Engineer: The target is the ribonuclease E inhibitor RraB from Flavobacteriaceae: MKLIDKSTILEVFEDIRQKGEWDINRELLYGYFFLDENRQKLKTVGDNLKKNGYTFVDIFKAESEENEKAEMYYLHIEKVEIHSVDSLFERNIEFYKVAEKFGINSYDGFDIGDV

The starting antibody Fv, numbered sequentially along each chain, is: VH: QVQLQQSGAELVKPGASVKLSCKASGYDVTTYKMYWVKQRPGQGLEWIGEIKFSNGETNFNEKFKSKATLTVDKSSSTAYMQLSSLTSEDSAVYYCTRAGFYPYWGQGTLVTVSA VL: DIQMTQSPASLSVSVGETVTITCRASENVYRHLAWYQQKQGKSPQLLVYAVRILLDGVPSRFSGSGSGTQYSLKINSLQSEDFGSYYCQHDFLGPVTFGGGTKLEIK

Analyst: Every structure and outcome here comes from a computational prediction, with nothing measured in a lab.

Engineer: The first step is heavy Tyr102→Ile / light Arg52→Thr / light Phe92→Gln. What happens?

Analyst: Heavy Tyr102 rests on target Phe60, light Arg52 on target Tyr74, and light Phe92 on target Val12, Ile16 and Trp22. The variant ranks far worse, with no reliable pose. Polar glutamine may suit that hydrophobic patch poorly, but the three effects can't be separated.

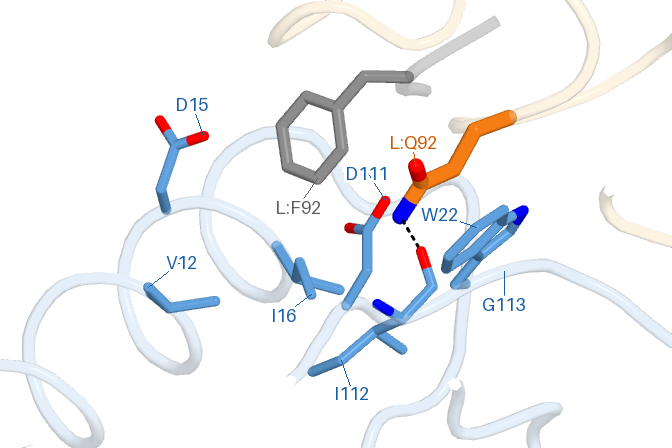
Light Phe92→Gln is shown near target Val12, Ile16 and Trp22, with the old side chain gray, the new one orange and target residues blue. The close-ups each come from a single predicted structure, whose polar contacts are dashed; the text follows the consensus of the predictions, so the two can differ.

Engineer: What about heavy Lys52→Gln / light Asp91→Glu?

Analyst: The lysine touches target Val115 near the like-charged Arg26, and the aspartate grazes target Trp22. The pair is predicted to bind worse, so the start remains the current lead. Glutamate still grazes Trp22, while glutamine hardly reaches Val115, perhaps costing more than the relieved repulsion gains.

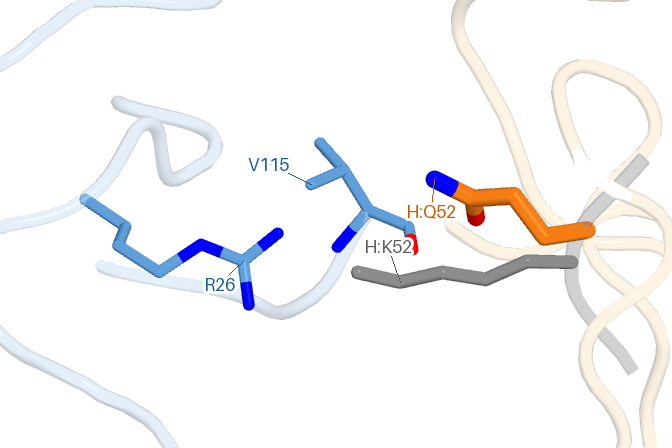
Heavy Lys52→Gln is shown with target Arg26 and Val115.

Engineer: And light Gly94→His alone?

Analyst: This CDR-L3 glycine just brushes target Glu21. The mutation is predicted to be deleterious. Histidine hydrogen-bonds to Glu21, but light Phe92 loses target Val12, and light Leu93 loses target Ile16 and Trp22. The polar gain probably doesn't repay the hydrophobic loss.

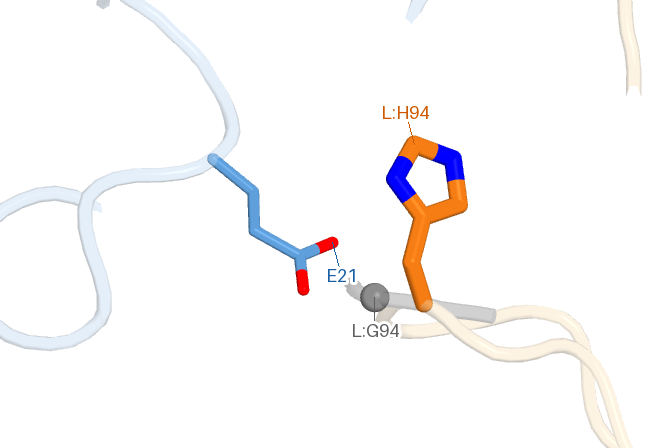
Light Gly94→His appears beside target Glu21.

Engineer: How does heavy Lys33→Ile / light Leu55→Met fare?

Analyst: The lysine forms a salt bridge with target Asp114 and touches Val115; the leucine skims target Phe60. This step ranks much worse. No dependable complex emerges, so contacts can't show which mutation is responsible.

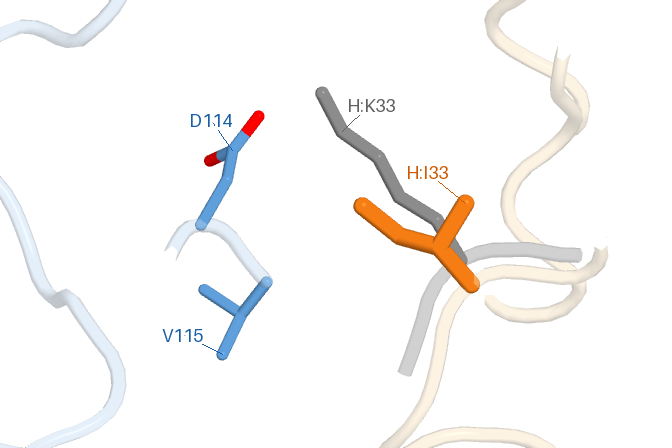
Heavy Lys33→Ile is drawn with target Asp114 and Val115.

Engineer: What of light Ile53→Ala / Leu93→Ala / Gly94→Thr?

Analyst: Ile53 nestles against target Phe33, Phe60 and Tyr74, Leu93 covers target Ile16, Lys19 and Trp22, and Gly94 borders target Glu21. The design is predicted to bind far more weakly, and its placement is uncertain. Stripping carbon from the aromatic cluster is one possible cause, though it isn't isolated.

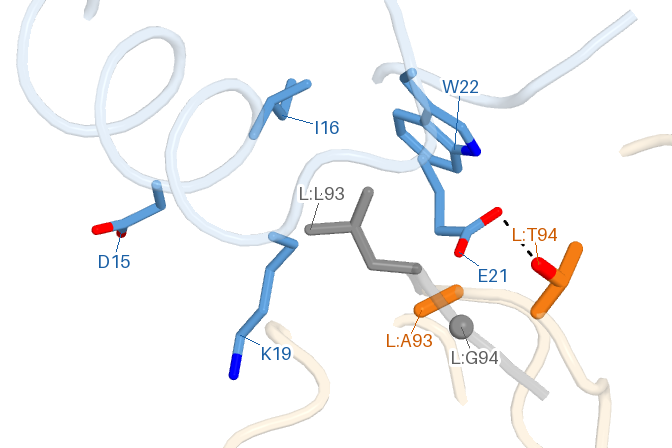
Light Leu93→Ala / Gly94→Thr is shown near target Ile16, Lys19, Glu21 and Trp22.

Engineer: What does heavy Phe101→Trp do?

Analyst: This CDR-H3 ring lies on the target's strands, touching Leu29, Tyr30, Gly31, His76 and Asp111 through Gly113. The mutation is predicted to be strongly deleterious. No convincing pose remains, suggesting a snug site that can't take the larger ring.

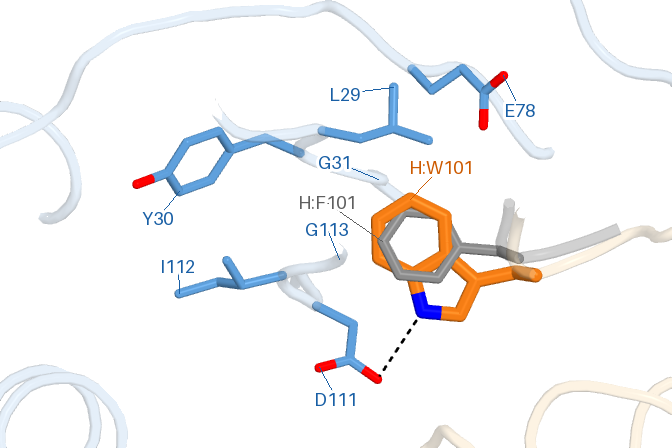
Heavy Phe101→Trp appears among target Leu29, Gly31, Asp111 and Gly113.

Engineer: And heavy Thr31→Ser / Tyr104→Phe?

Analyst: Thr31 lightly touches target Val80 and Val115, while Tyr104 has no consistent target contact. The pair ranks worse. Serine keeps only the faint Val115 contact and phenylalanine gains none, which hardly explains the drop.

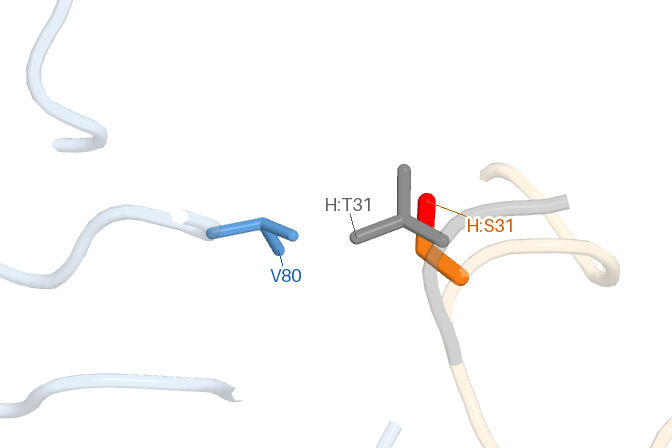
Heavy Thr31→Ser is drawn beside target Val80.

Engineer: How about light Tyr30→Glu / Leu54→Val / Leu55→His?

Analyst: Light Tyr30 touches target Val12 and hydrogen-bonds to Asp15. Leu54 shares a backbone hydrogen bond with target Lys61 and contacts Glu63, and Leu55 skims target Phe60. Predicted binding is much worse, without a trustworthy pose. Glutamate could be repelled by Asp15, although the other mutations may contribute.

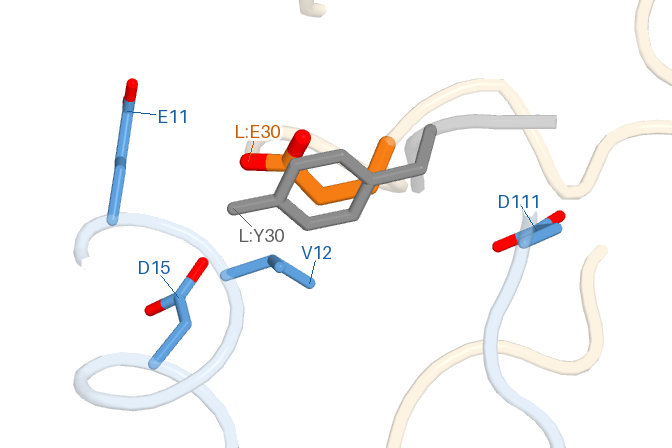
Light Tyr30→Glu is overlaid on the earlier design's pose, near target Glu11, Val12 and Asp15.

Engineer: What comes of light Tyr49→Gln / Asp56→Pro?

Analyst: The framework tyrosine leans on target Phe60 and His76, hydrogen-bonding to the latter, and the aspartate sits near like-charged target Asp58. The variant ranks far worse and can't be placed reliably. Losing the ring or constraining CDR-L2 with proline may outweigh any charge relief.

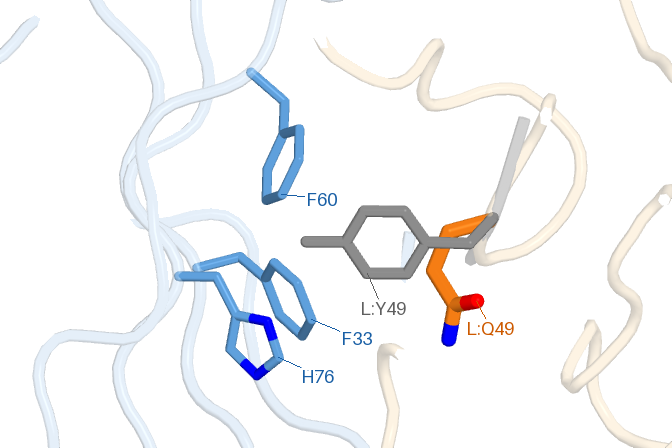
Light Tyr49→Gln is shown with target Phe33, Phe60 and His76.

Engineer: Next is heavy Lys33→Leu / light Tyr49→Val / light Asp91→Tyr.

Analyst: On the target, the lysine meets Asp114 and Val115, the original tyrosine meets Phe60 and His76, and the aspartate grazes Trp22. This combination is predicted to be strongly deleterious. Again no pose is credible, which fits a need for the ring of light Tyr49 without proving it.

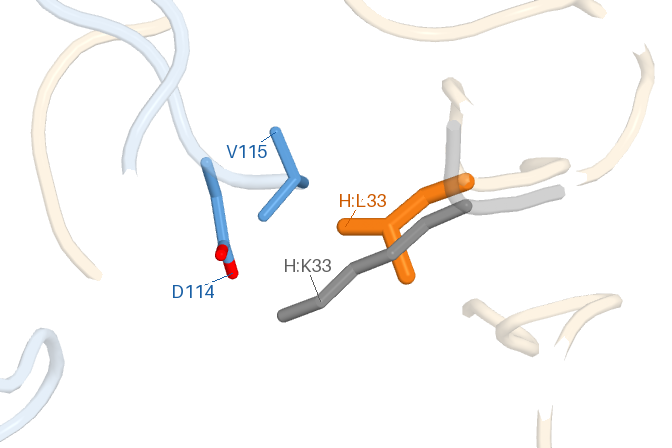
Heavy Lys33→Leu appears with target Asp114 and Val115.

Engineer: And heavy Tyr102→Val / light Leu54→Ile?

Analyst: The tyrosine contacts target Phe60, and the leucine target Lys61 and Glu63. The step is predicted to be neutral and isn't kept. Both replacements preserve those contacts. Packing grows elsewhere, but light Arg31 loses hydrogen bonds to the backbone of target Asp108 and Phe110, so gains and losses may cancel.

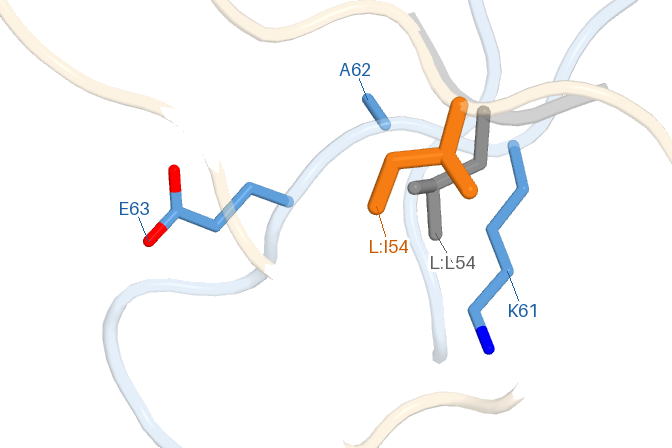
Light Leu54→Ile is drawn along target Lys61, Ala62 and Glu63.

Engineer: What about heavy Phe101→Trp / light Tyr30→Phe / light Arg31→Phe?

Analyst: Heavy Phe101 occupies its site on the strands, light Tyr30 hydrogen-bonds to target Asp15, and light Arg31 forms a salt bridge with target Asp108. The result ranks much worse, with no clear pose. Tryptophan alone is already damaging, so the cost of removing the two polar groups is unknown.

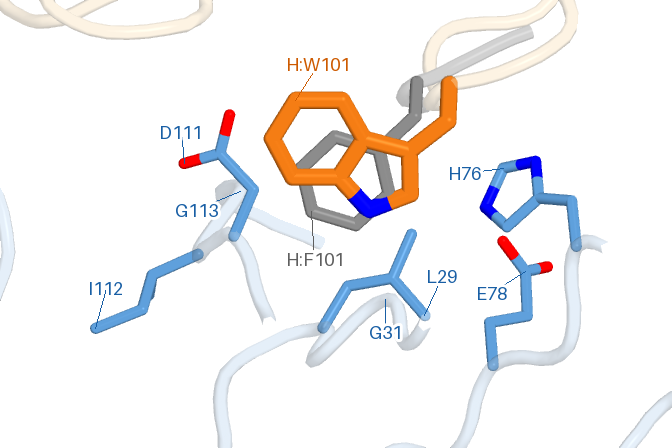
Heavy Phe101→Trp is shown among target Leu29, His76, Glu78 and Ile112.

Engineer: How does light Leu54→Ile / Leu55→Val do?

Analyst: These CDR-L2 leucines run along target Phe60, Lys61 and Glu63. The pair is predicted to bind better and becomes the current lead. Ile54 retains the backbone bond to Lys61 and adds target Ala62, while Val55 only skims Phe60. Beta-branched residues may favor the extended backbone this pairing needs, but neither earns the credit alone.

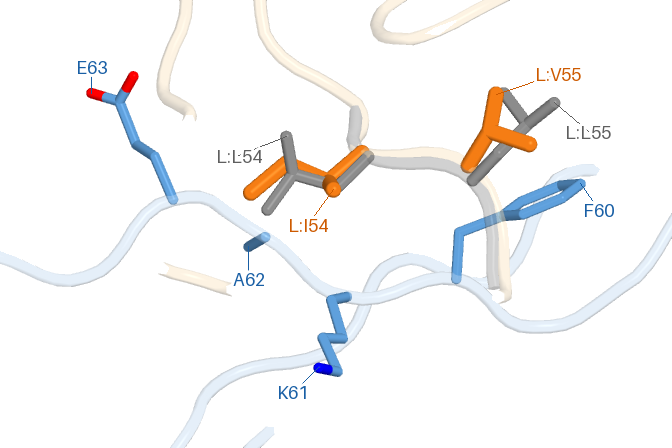
Light Leu54→Ile / Leu55→Val appears beside target Phe60 through Glu63.

Engineer: On that background, what does heavy Lys33→Pro do?

Analyst: The CDR-H1 lysine still pairs with target Asp114 and touches Val115. Proline is predicted to be beneficial and joins the current lead. It sits against both residues, and heavy Lys52 takes over the salt bridge. Its compact ring may set the loop's shape in a way isoleucine and leucine don't, though both of those come with other mutations.

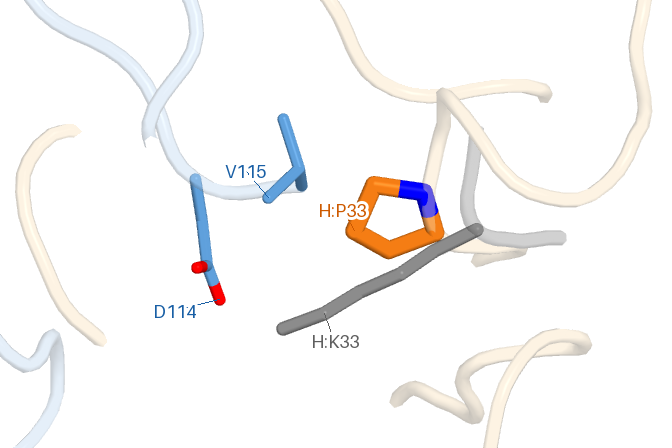
Heavy Lys33→Pro is drawn with target Asp114 and Val115.

Engineer: And heavy Glu50→Tyr / Phe101→Tyr?

Analyst: Glu50 lies near the target's acidic Glu21 and Asp114, and Phe101 sits over target Gly31 and its neighbors. This variant is predicted to bind far more weakly than the current lead, and no pose is dependable. The snug site may reject even an added hydroxyl, or tyrosine at heavy 50 may crowd the interface.

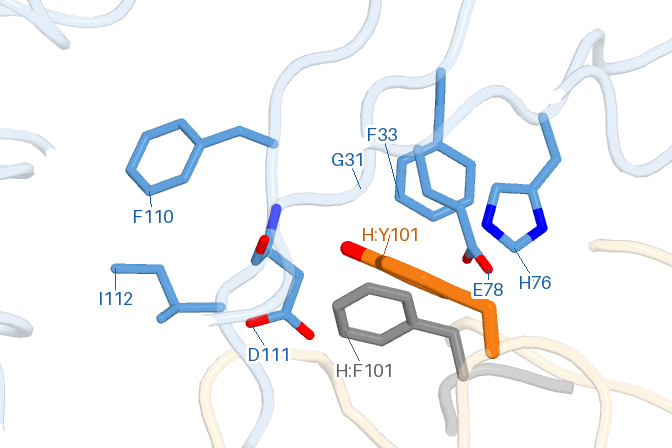
Heavy Phe101→Tyr is overlaid on the earlier design's pose, near target Gly31, Phe33, His76 and Glu78.

Engineer: What happens with light Leu93→Tyr / Gly94→Tyr?

Analyst: Leu93 covers target Ile16, Lys19 and Trp22, and the Gly94 backbone now hydrogen-bonds to target Glu21. The pair ranks far worse. Tyr93 keeps only Lys19, while Tyr94 reaches Trp22 and hydrogen-bonds to target Asp114. Two large rings probably keep the loop from seating closely.

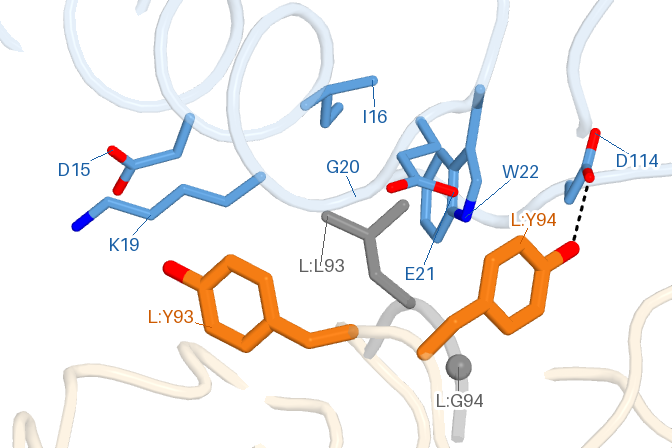
Light Leu93→Tyr / Gly94→Tyr is shown with target Ile16, Lys19, Trp22 and Asp114.

Engineer: And heavy Tyr102→Leu / light Val51→Ile / light Leu93→Ala?

Analyst: The tyrosine rests on target Phe60, the valine has no stable target contact, and light Leu93 covers the same three residues. Predicted to bind more tightly, this becomes the current lead. Ala93 keeps all three contacts, Leu102 grazes target Val57 and Phe60, and Ile51 still has none. Light His32 gains target Trp22 and a hydrogen bond to Asp111, and light Ile2 reaches target Lys19. Alanine may allow a closer approach, but its share isn't isolated.

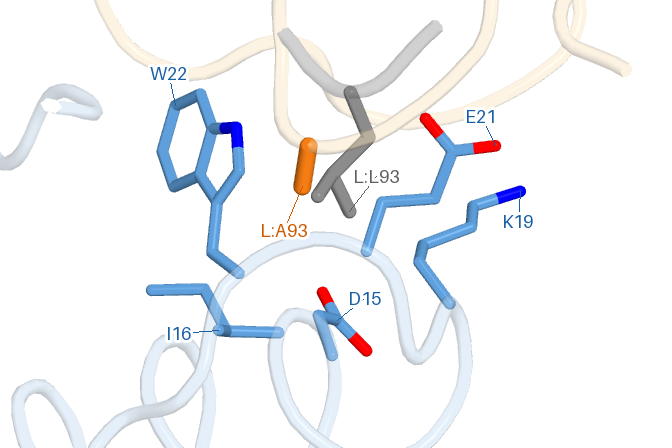
Light Leu93→Ala appears near target Ile16, Lys19 and Trp22.

Engineer: Which design is best overall?

Analyst: That one, which ranks far better than the start. It carries heavy Lys33→Pro / Tyr102→Leu and light Val51→Ile / Leu54→Ile / Leu55→Val / Leu93→Ala: VH: QVQLQQSGAELVKPGASVKLSCKASGYDVTTYPMYWVKQRPGQGLEWIGEIKFSNGETNFNEKFKSKATLTVDKSSSTAYMQLSSLTSEDSAVYYCTRAGFLPYWGQGTLVTVSA VL: DIQMTQSPASLSVSVGETVTITCRASENVYRHLAWYQQKQGKSPQLLVYAIRIIVDGVPSRFSGSGSGTQYSLKINSLQSEDFGSYYCQHDFAGPVTFGGGTKLEIK

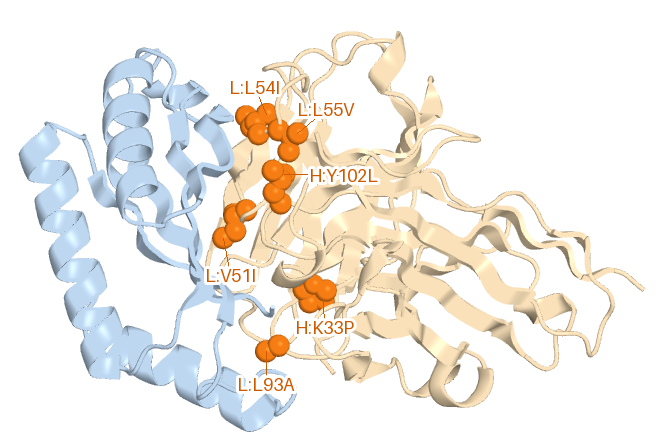
The final complex shows the target pale blue, the binder pale orange and side chains differing from the start as orange spheres.

Engineer: So what does this target want from a binder?

Analyst: The predictions favor phenylalanine at heavy 101 on the target's strands, light Tyr49 and Ile53 on the aromatic cluster around target Phe60, and light Phe92 on target Val12, Ile16 and Trp22. Polar partners surround them: light Tyr30, Arg31 and His32 meet target Asp15, Asp108 and Asp111 respectively, and heavy Lys52 meets target Asp114.

They also favor proline at heavy 33 and, in combinations, beta-branched residues at light 54 and 55 and small ones at light 93 and 94. Heavy 102 needn't be aromatic. They disfavor enlarging heavy Phe101, adding bulk at light 94, and trading hydrophobic packing for polar contacts. Only heavy 33, heavy 101 and light 94 are tested singly, so the other preferences are less certain.